The target was a methyltransferase from the leotiomyceta fungi, or possibly one domain of it: MSTSTTVQNESIVPAPQLGVGRDVHTTINYYKDPGDGTEHAPSLAGKRSTFNQPQIEFPTVIHDISHTRADFTLDRHGFQLLDHRTTMTSFMDDEMIKKVYYPEIEDLLFQLTRASRVHIFDHTIRRPKPEAQDPDDERRPVKRAHIDQSGRGTVNQIRRHMGAEAERLLRCRYQVINVWRPINTIYRDQLAVCNSHSVPEKDILPVKLIYPDWIGEPCTIRPNPKHEWYYKFAQTPEEVMMIKCYDSKADGRARRVPHAAFNDPEMADRAPRQSIEVRALVFHEDDHDDIELIEGVH

The starting design was a 78-residue minibinder: DRDRDRERDREDRKEDRIEQNEREDEFYEEAKEYLAERAPEGEREKMLEKARKLYMKELKKYFDAKMERRREQRREER

Structure prediction before any mutation:
């Protein structure tokens, strides 16, 4: 007879072994290639069409970085786990997030990147409502492997948000960096990030999302058994994942990272994930070397 | 032979027309919902028509490329 209904359930969760970590054998949802060489169709920038894009589940091992986190850096792999404490006591008030949390994250990004300028343009809270079954619910974790902005998408965001300075800023090194923080300790629907260098460019497929007033361009990802996926087991609210979505500097460093939520079968009964993700434009106004050329910018 | 290739092209176009109509209908409905919450009512029709034209242009490129790849695959199978 199972006794899994007691406090013993928390004692059953295996702690990472010294130097080994708790790897998860699961699937990642990838772009479903139609098999005829066609690229994916343009998408409407509506929540339903985004969720209805073809997908395929691909067997994947997701490696726990609990004992190896120091090996991963923003410039070598595209992601980096940092210890960081926030003064926020809750993430229920959007105005408090902008007033208190945004400055904390700007300071973190300045310290980490030595940027000359940081502009936060968006944040997303993932906090599923009880009994939410709607696949279009934006508050649910995104299980499809993706990158939030292509190079063109990044140019479009800079032009949307930086006003008269946009064209000048596009001539220096620019980045999109996400800062991902658990609101509760994460056991379910954990964030996986992919080593940027394990993902050849042919696996990254930009998708035009046509809004009535602007064009976004996220990326979807082709399956590839050589992709190297990582996560932090039991990631706490004091551990933030820095995720490079784009870096205009083409000198061999990591430039963009696929990421996705994944299913951990052993944790299916745990509390739903709650998280906040901040998206920032990051500029290095004194760095003009090796900037990727994008049509209509240079 | 050429008759068989022509019949396959015709069936592919029929399937693509069906998908194109479905995508256009979906675009229209979702764009209307988007604009209802974000745009002044007097500007919604103009913005919707502009967005529809852009979407249909991109969708045409998609189906044209898809048809060309089908023809290439048939040539390679020979």
């Amino acid at each position: 007879m199972s006794t899994s209904t007691t406090v013993q359930n928390e004692s059953i969760v295996p702690a990472p072994q010294l130097g080994v970590g708790r790897d998860v054998h699961t699937t990642i949802n990838y772009y479903k290639d139609p098999g005829d060489g066609t690229e994916h169709a343009p998408s409407l920038a509506g929540k339903r069409s985004t969720f209805n894009q073809p997908q395929i589940e691909f067997p994947t091992v997701i490696h726990d970085i609990s004992h190896t986190r120091a090996d991963f850096t923003l410039d070598r792999h595209g992601f980096q786990l940092l210890d960081h404490r926030t003064t926020m006591t809750s993430f229920m008030d959007d105005e408090m997030i902008k007033k208190v949390y945004y400055p904390e994250i700007e300071d973190l990004l300045f310290q980490l990147t030595r940027a000359s300028r940081v502009h936060i343009f968006d944040h997303t809270i993932r906090r599923p409502k009880p009994e939410a079954q709607d696949p279009d619910d934006e508050r649910r974790p995104v299980k499809r492997a993706h990158i939030d902005q292509s190079g063109r998408g990044t140019v479009n965001q800079i032009r949307r948000h930086m006003g008269a300075e946009a064209e000048r800023l596009l001539r220096c090194r620019y980045q999109v960096i996400n800062v991902w923080r658990p609101i509760n300790t994460i056991y379910r629907d954990q964030l996986a990030v992919c080593n940027s260098h394990s993902v050849p460019e042919k696996d990254i497929l930009p998708v035009k999302l046509i809004y009535p007033d602007w064009i976004g361009e996220p990326c979807t990802i082709r399956p590839n058994p050589k992709h190297e996926w990582y996560y932090k087991f039991a990631q706490t609210p004091e551990e933030v994942m820095m995720i490079k979505c784009y870096d205009s500097k083409a000198d061999g460093r990591a430039r963009r990272v696929p990421h996705a939520a994944f299913n951990d079968p052993e944790m299916a009964d745990r509390a739903p994930r709650q998280s906040i993700e901040v998206r920032a434009l990051v500029f290095h106004e004194d760095d003009h070397d090796d900037i990727e050329l994008i049509e209509g910018v240079h | 032979d050429r008759d068989r290739d022509r019949e396959r092209d015709r069936e592919d176009r029929k399937e693509d027309r069906i998908e194109q109509n479905e995508r256009e209908d979906e675009f229209y409905e979702e764009a209307k919902e988007y604009l209802a919450e974000r745009a002044p009512e007097g500007e919604r029709e103009k913005m919707l028509e502009k967005a529809r034209k852009l979407y249909m242009k991109e969708l045409k490129k998609y189906f044209d490329a898809k048809m060309e790849r089908r023809r290439e695959q048939r040539r390679e199978e020979r």

The site consisted mainly of two loop-rich target segments, D36–T50 and K208–I215. Binder helix 1 lay against target L44, S49 and P212, while helix 2 ran from target P212 past P42 to D36. All structures and binding effects were computed, and no binder was made or assayed. Each step was compared with the baseline, the best design up to that point, and its substitutions were carried forward only if they improved on it.

## Step 1: E30S/L54I/Q73D

Under E30S/L54I/Q73D, the predicted interaction with the target was essentially unaffected. Binder E30 had packed against target L44 and R48 and hydrogen-bonded to S49; serine instead bonded to the target A45 backbone. Isoleucine at 54 kept target I215 but lost I210, and aspartate at 73 gave up a hydrogen bond to the target D36 backbone. The lost contacts were apparently dispensable or compensated.

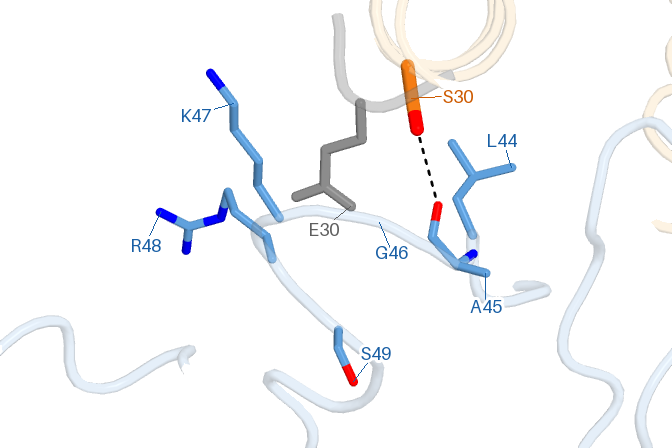
E30S, with the old side chain in gray, the new one in orange and target residues L44 to S49 in blue. Here and below, any dashes link polar atoms that lie close in one sampled model; the text goes by what most predictions agree on, which may be fewer bonds.

## Step 2: A65S

The A65S substitution was predicted to spare affinity. This helix 2 alanine had no persistent target contact, and serine only grazed target E39, while binder E30 lost a hydrogen bond to target S49.

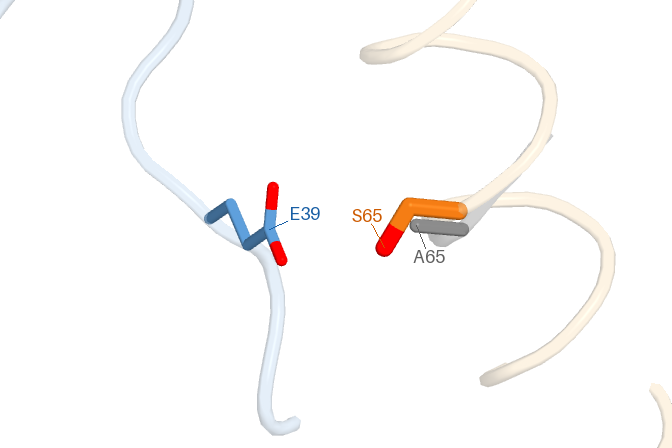
A65S beside target E39.

## Step 3: E30G/E58G/A65E

E30G/E58G/A65E was computed to be affinity-reducing. Binder E58 had rested against target P42, K208 and I210, but the variant could not be placed reliably, so its contacts were unknown. The glycines removed two contacting side chains and may also have loosened the helices.

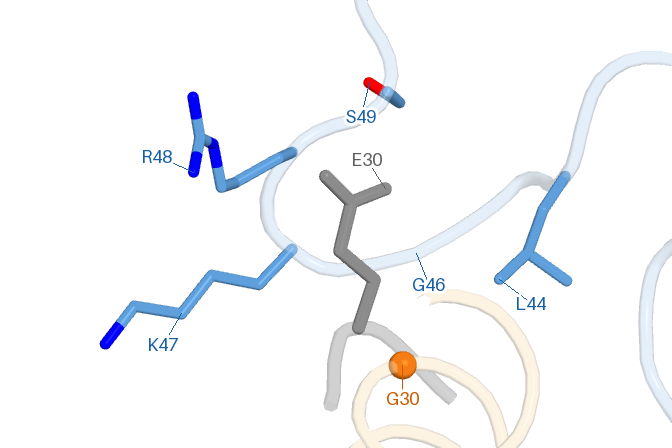
E30G near target L44, R48 and S49.

## Step 4: R23L/E30G/E33Q

Following R23L/E30G/E33Q, modelled affinity was maintained. Glycine at 30 lost the hydrogen bonds to target S49 and merely brushed L44 and K47. Binder R23 and E33 had been peripheral; leucine still skimmed target A41, and glutamine made no lasting contact. This tolerance of E30G suggested that the preceding loss arose at binder position 58 or 65.

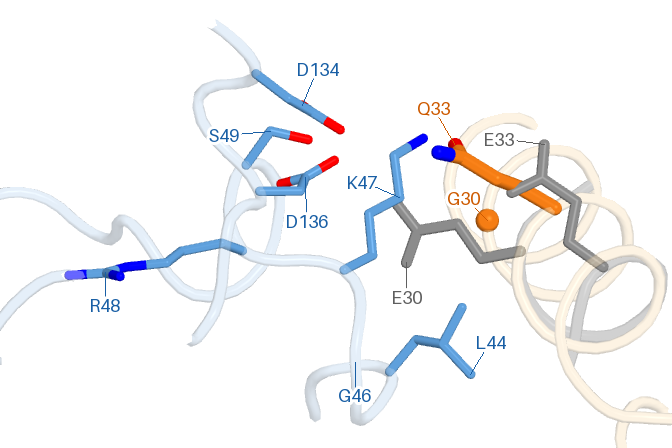
E30G and E33Q with target residues including L44, K47, R48 and S49.

## Step 5: E30G/E58G/Q73R

With E30G/E58G/Q73R, interaction with the target was predicted to be disfavoured. No dependable binding arrangement emerged to explain the result. Both unfavourable variants so far shared E58G, however, which cast suspicion on removing the glutamate beside target K208.

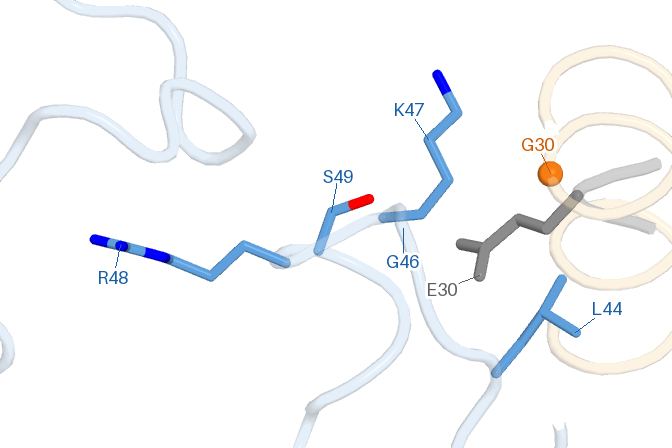
E30G with target L44 and G46 to S49.

## Step 6: E33L

E33L left the expected affinity about the same. The helix 1 glutamate had only glanced off target R48, and leucine found no stable partner, so its added hydrophobic surface probably went unused.

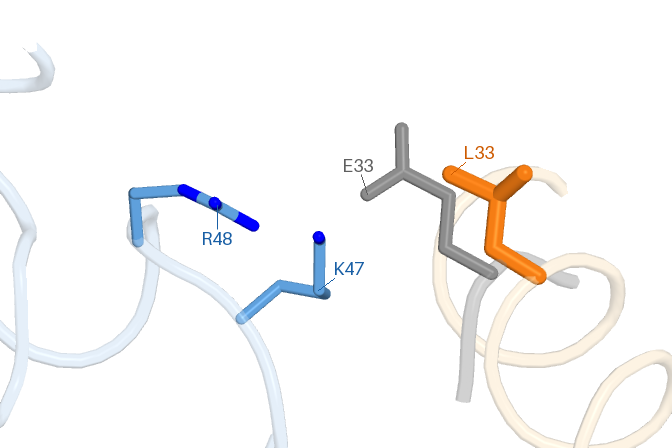
E33L near target K47 and R48.

## Step 7: R69K

R69K was modelled as affinity-neutral. Late in helix 2, arginine had both packed against target G37 and hydrogen-bonded to its backbone. Lysine preserved the positive charge and the packing without the bond, which therefore seemed to contribute little.

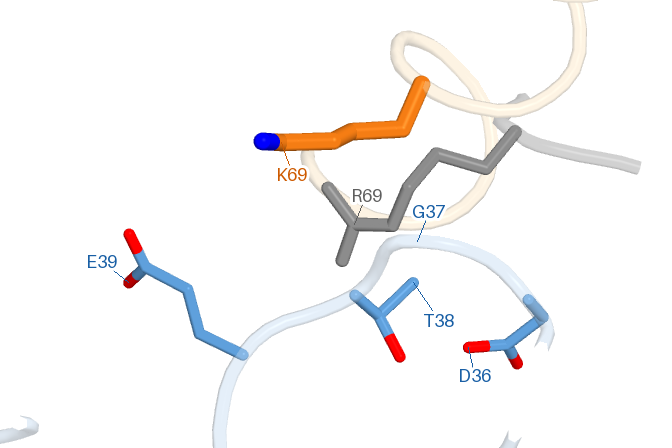
R69K beside target D36 to E39.

## Step 8: R69N

After R69N, predicted affinity held at the baseline level. Asparagine kept the hydrogen bond to the target G37 backbone but lost the packing, the reverse of lysine. Neither contact appeared individually essential, nor did the charge.

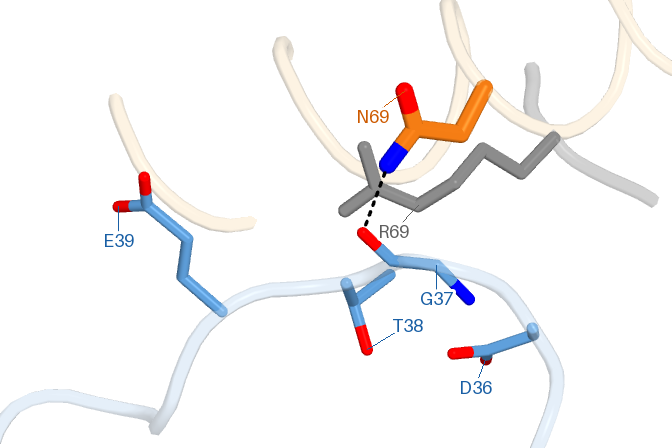
R69N with target D36, G37, T38 and E39.

## Step 9: Q73R

Under Q73R, the computed interaction was about as favourable as before. Arginine retained glutamine's hydrogen bond to the target D36 backbone and added packing against that residue. Together with step 1, this suggested a permissive end of helix 2.

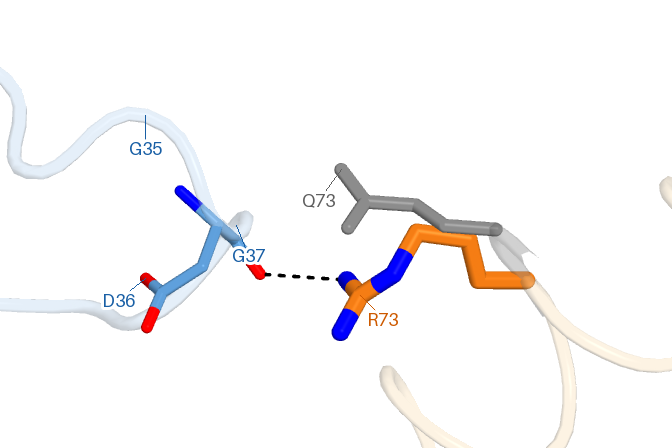
Q73R beside target G35, D36 and G37.

## Step 10: E58K

The E58K substitution was predicted to compromise affinity. Glutamate had contacted both target segments, through P42, K208 and I210, whereas the lysine variant had no well-defined placement. Repulsion from target K208 was a plausible cause, and a preference for negative charge here would also fit both E58G variants.

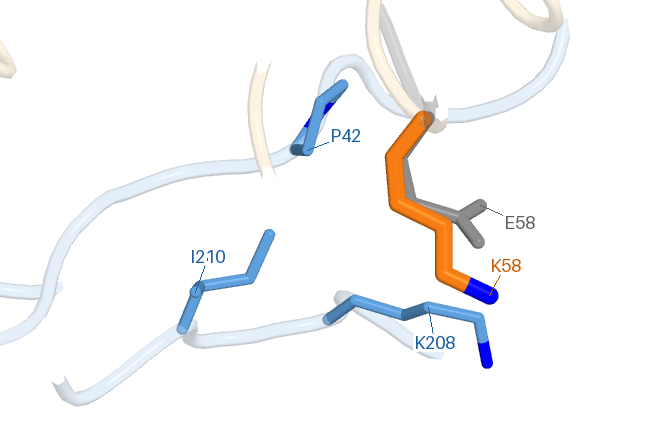
E58K with target P42, K208 and I210.

## Step 11: E30G/A51H/R52K

E30G/A51H/R52K was predicted to be strongly affinity-enhancing and became the baseline. In helix 2, binder A51 had touched only target P212. Histidine packed against target I210, Y211 and P212 and hydrogen-bonded to the I210 backbone, chemistry suited to a loop offering both nonpolar surface and accessible peptide groups. Binder position 52 had no persistent contact before or after, and glycine at 30 only grazed target L44. A51H was thus the likeliest contributor, although no variant isolated it.

Neighbouring contacts also shifted. Binder Y34 exchanged target Y211 for G46, binder L54 gained target D213, and binder L35 lost target P212.

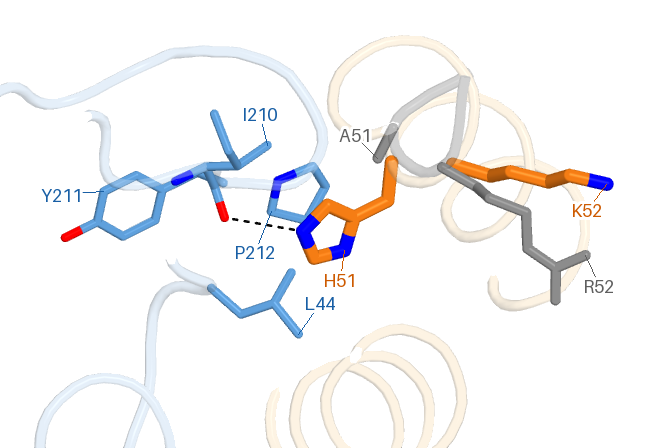
A51H and R52K with target L44, I210, Y211 and P212.

## Step 12: E26I/F27Y/Y34F

Following E26I/F27Y/Y34F, modelled affinity decreased relative to the new baseline. Isoleucine at 26 remained marginal, tyrosine at 27 still met target L44, and phenylalanine at 34 kept target A45, G46 and P212. One helix 1 ring had gained a hydroxyl and another had lost one, but the contacts did not explain the decline.

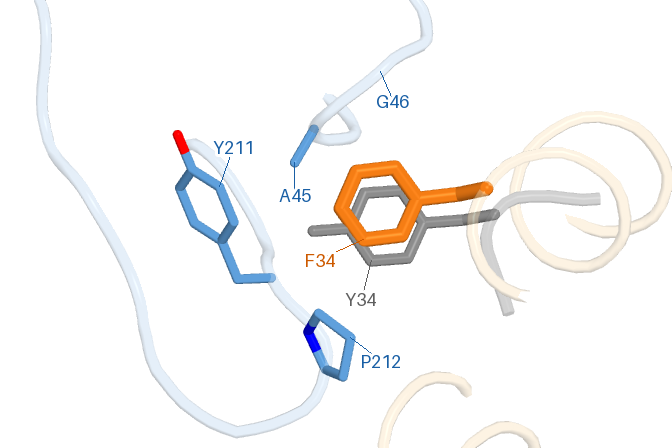
Y34F with target A45, G46, Y211 and P212.

## Step 13: F27L/Y34R/L59S

Under F27L/Y34R/L59S, the predicted interaction was strongly disfavoured, and the binder could not be positioned with confidence. Binder F27 had covered target L44, binder Y34 had bridged target A45, G46 and P212, and binder L59 had met target P42. Smaller or more polar replacements probably weakened this largely nonpolar packing, though their separate effects were unresolved.

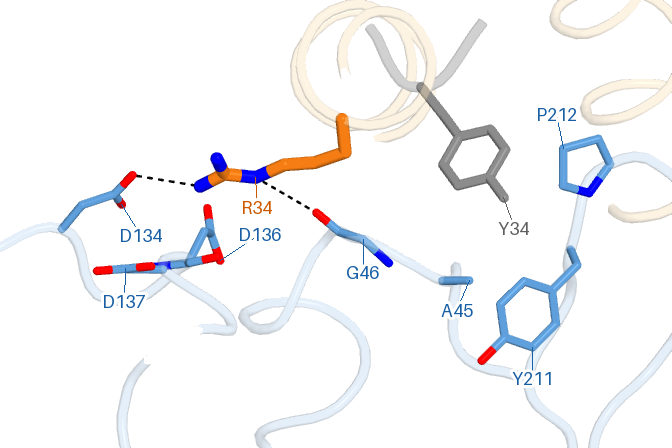
Y34R with target residues including A45, G46, Y211 and P212.

## Step 14: A31R/H51F/L54E

A31R/H51F/L54E severely compromised computed affinity. Phenylalanine at 51 kept histidine's packing partners and added target L44, but its ring could not hydrogen-bond to the I210 backbone. Glutamate at 54 lost leucine's packing on target D213 and W214, and may have been repelled by the aspartate. Position 31 traded a faint contact with target L44 for one with P212, and binder E58 lost a salt bridge to target K208. Any of these changes could have contributed.

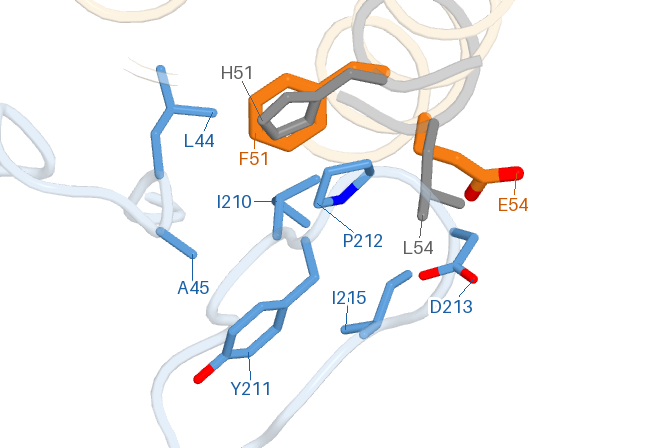
H51F and L54E with target residues including L44, I210, P212 and D213.

## Step 15: A65S

On the current baseline, A65S was predicted to be affinity-enhancing and was retained. Neither alanine nor serine held a steady target contact, although distant binder E26 gained packing on target T50. The local contacts did not explain why a substitution that was neutral in step 2 helped here.

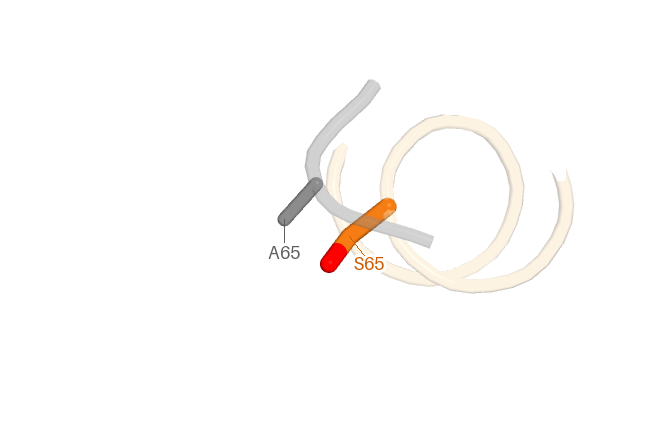
A65S, with no target residue close enough to be drawn.

## The final design and the target's preferences

The best design carried E30G/A51H/R52K/A65S and was predicted to bind far better than the start, with a confidently modelled interface: DRDRDRERDREDRKEDRIEQNEREDEFYEGAKEYLAERAPEGEREKMLEKHKKLYMKELKKYFDSKMERRREQRREER

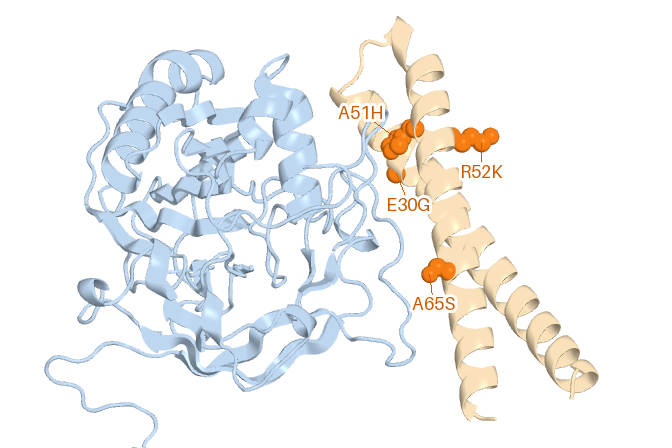
The final complex, with the target pale blue, the binder pale orange and side chains that differ from the start as orange spheres.

The predictions favoured a binder that engaged both target segments. At binder position 51, the preferred side chain appeared to be one that, like histidine, could pack along target I210–P212 while hydrogen-bonding to the backbone. Position 58 favoured glutamate near target K208. Aromatic and aliphatic residues supplied the surrounding surface: binder F27 on target L44, binder Y34 between the segments, binder L54 on target D213 and W214, and binder Y55 and Y62, neither of them varied, around target P42. Serine at binder position 65 helped only in the later background, while positions 30, 33, 69 and 73 tolerated change.

The predictions argued against lysine at binder position 58 and, from combined substitutions only, against glycine there, exchanging the aromatics at 27 and 34, making 54 or 59 polar, introducing arginine at 31, or giving position 51 a ring unable to form the hydrogen bond.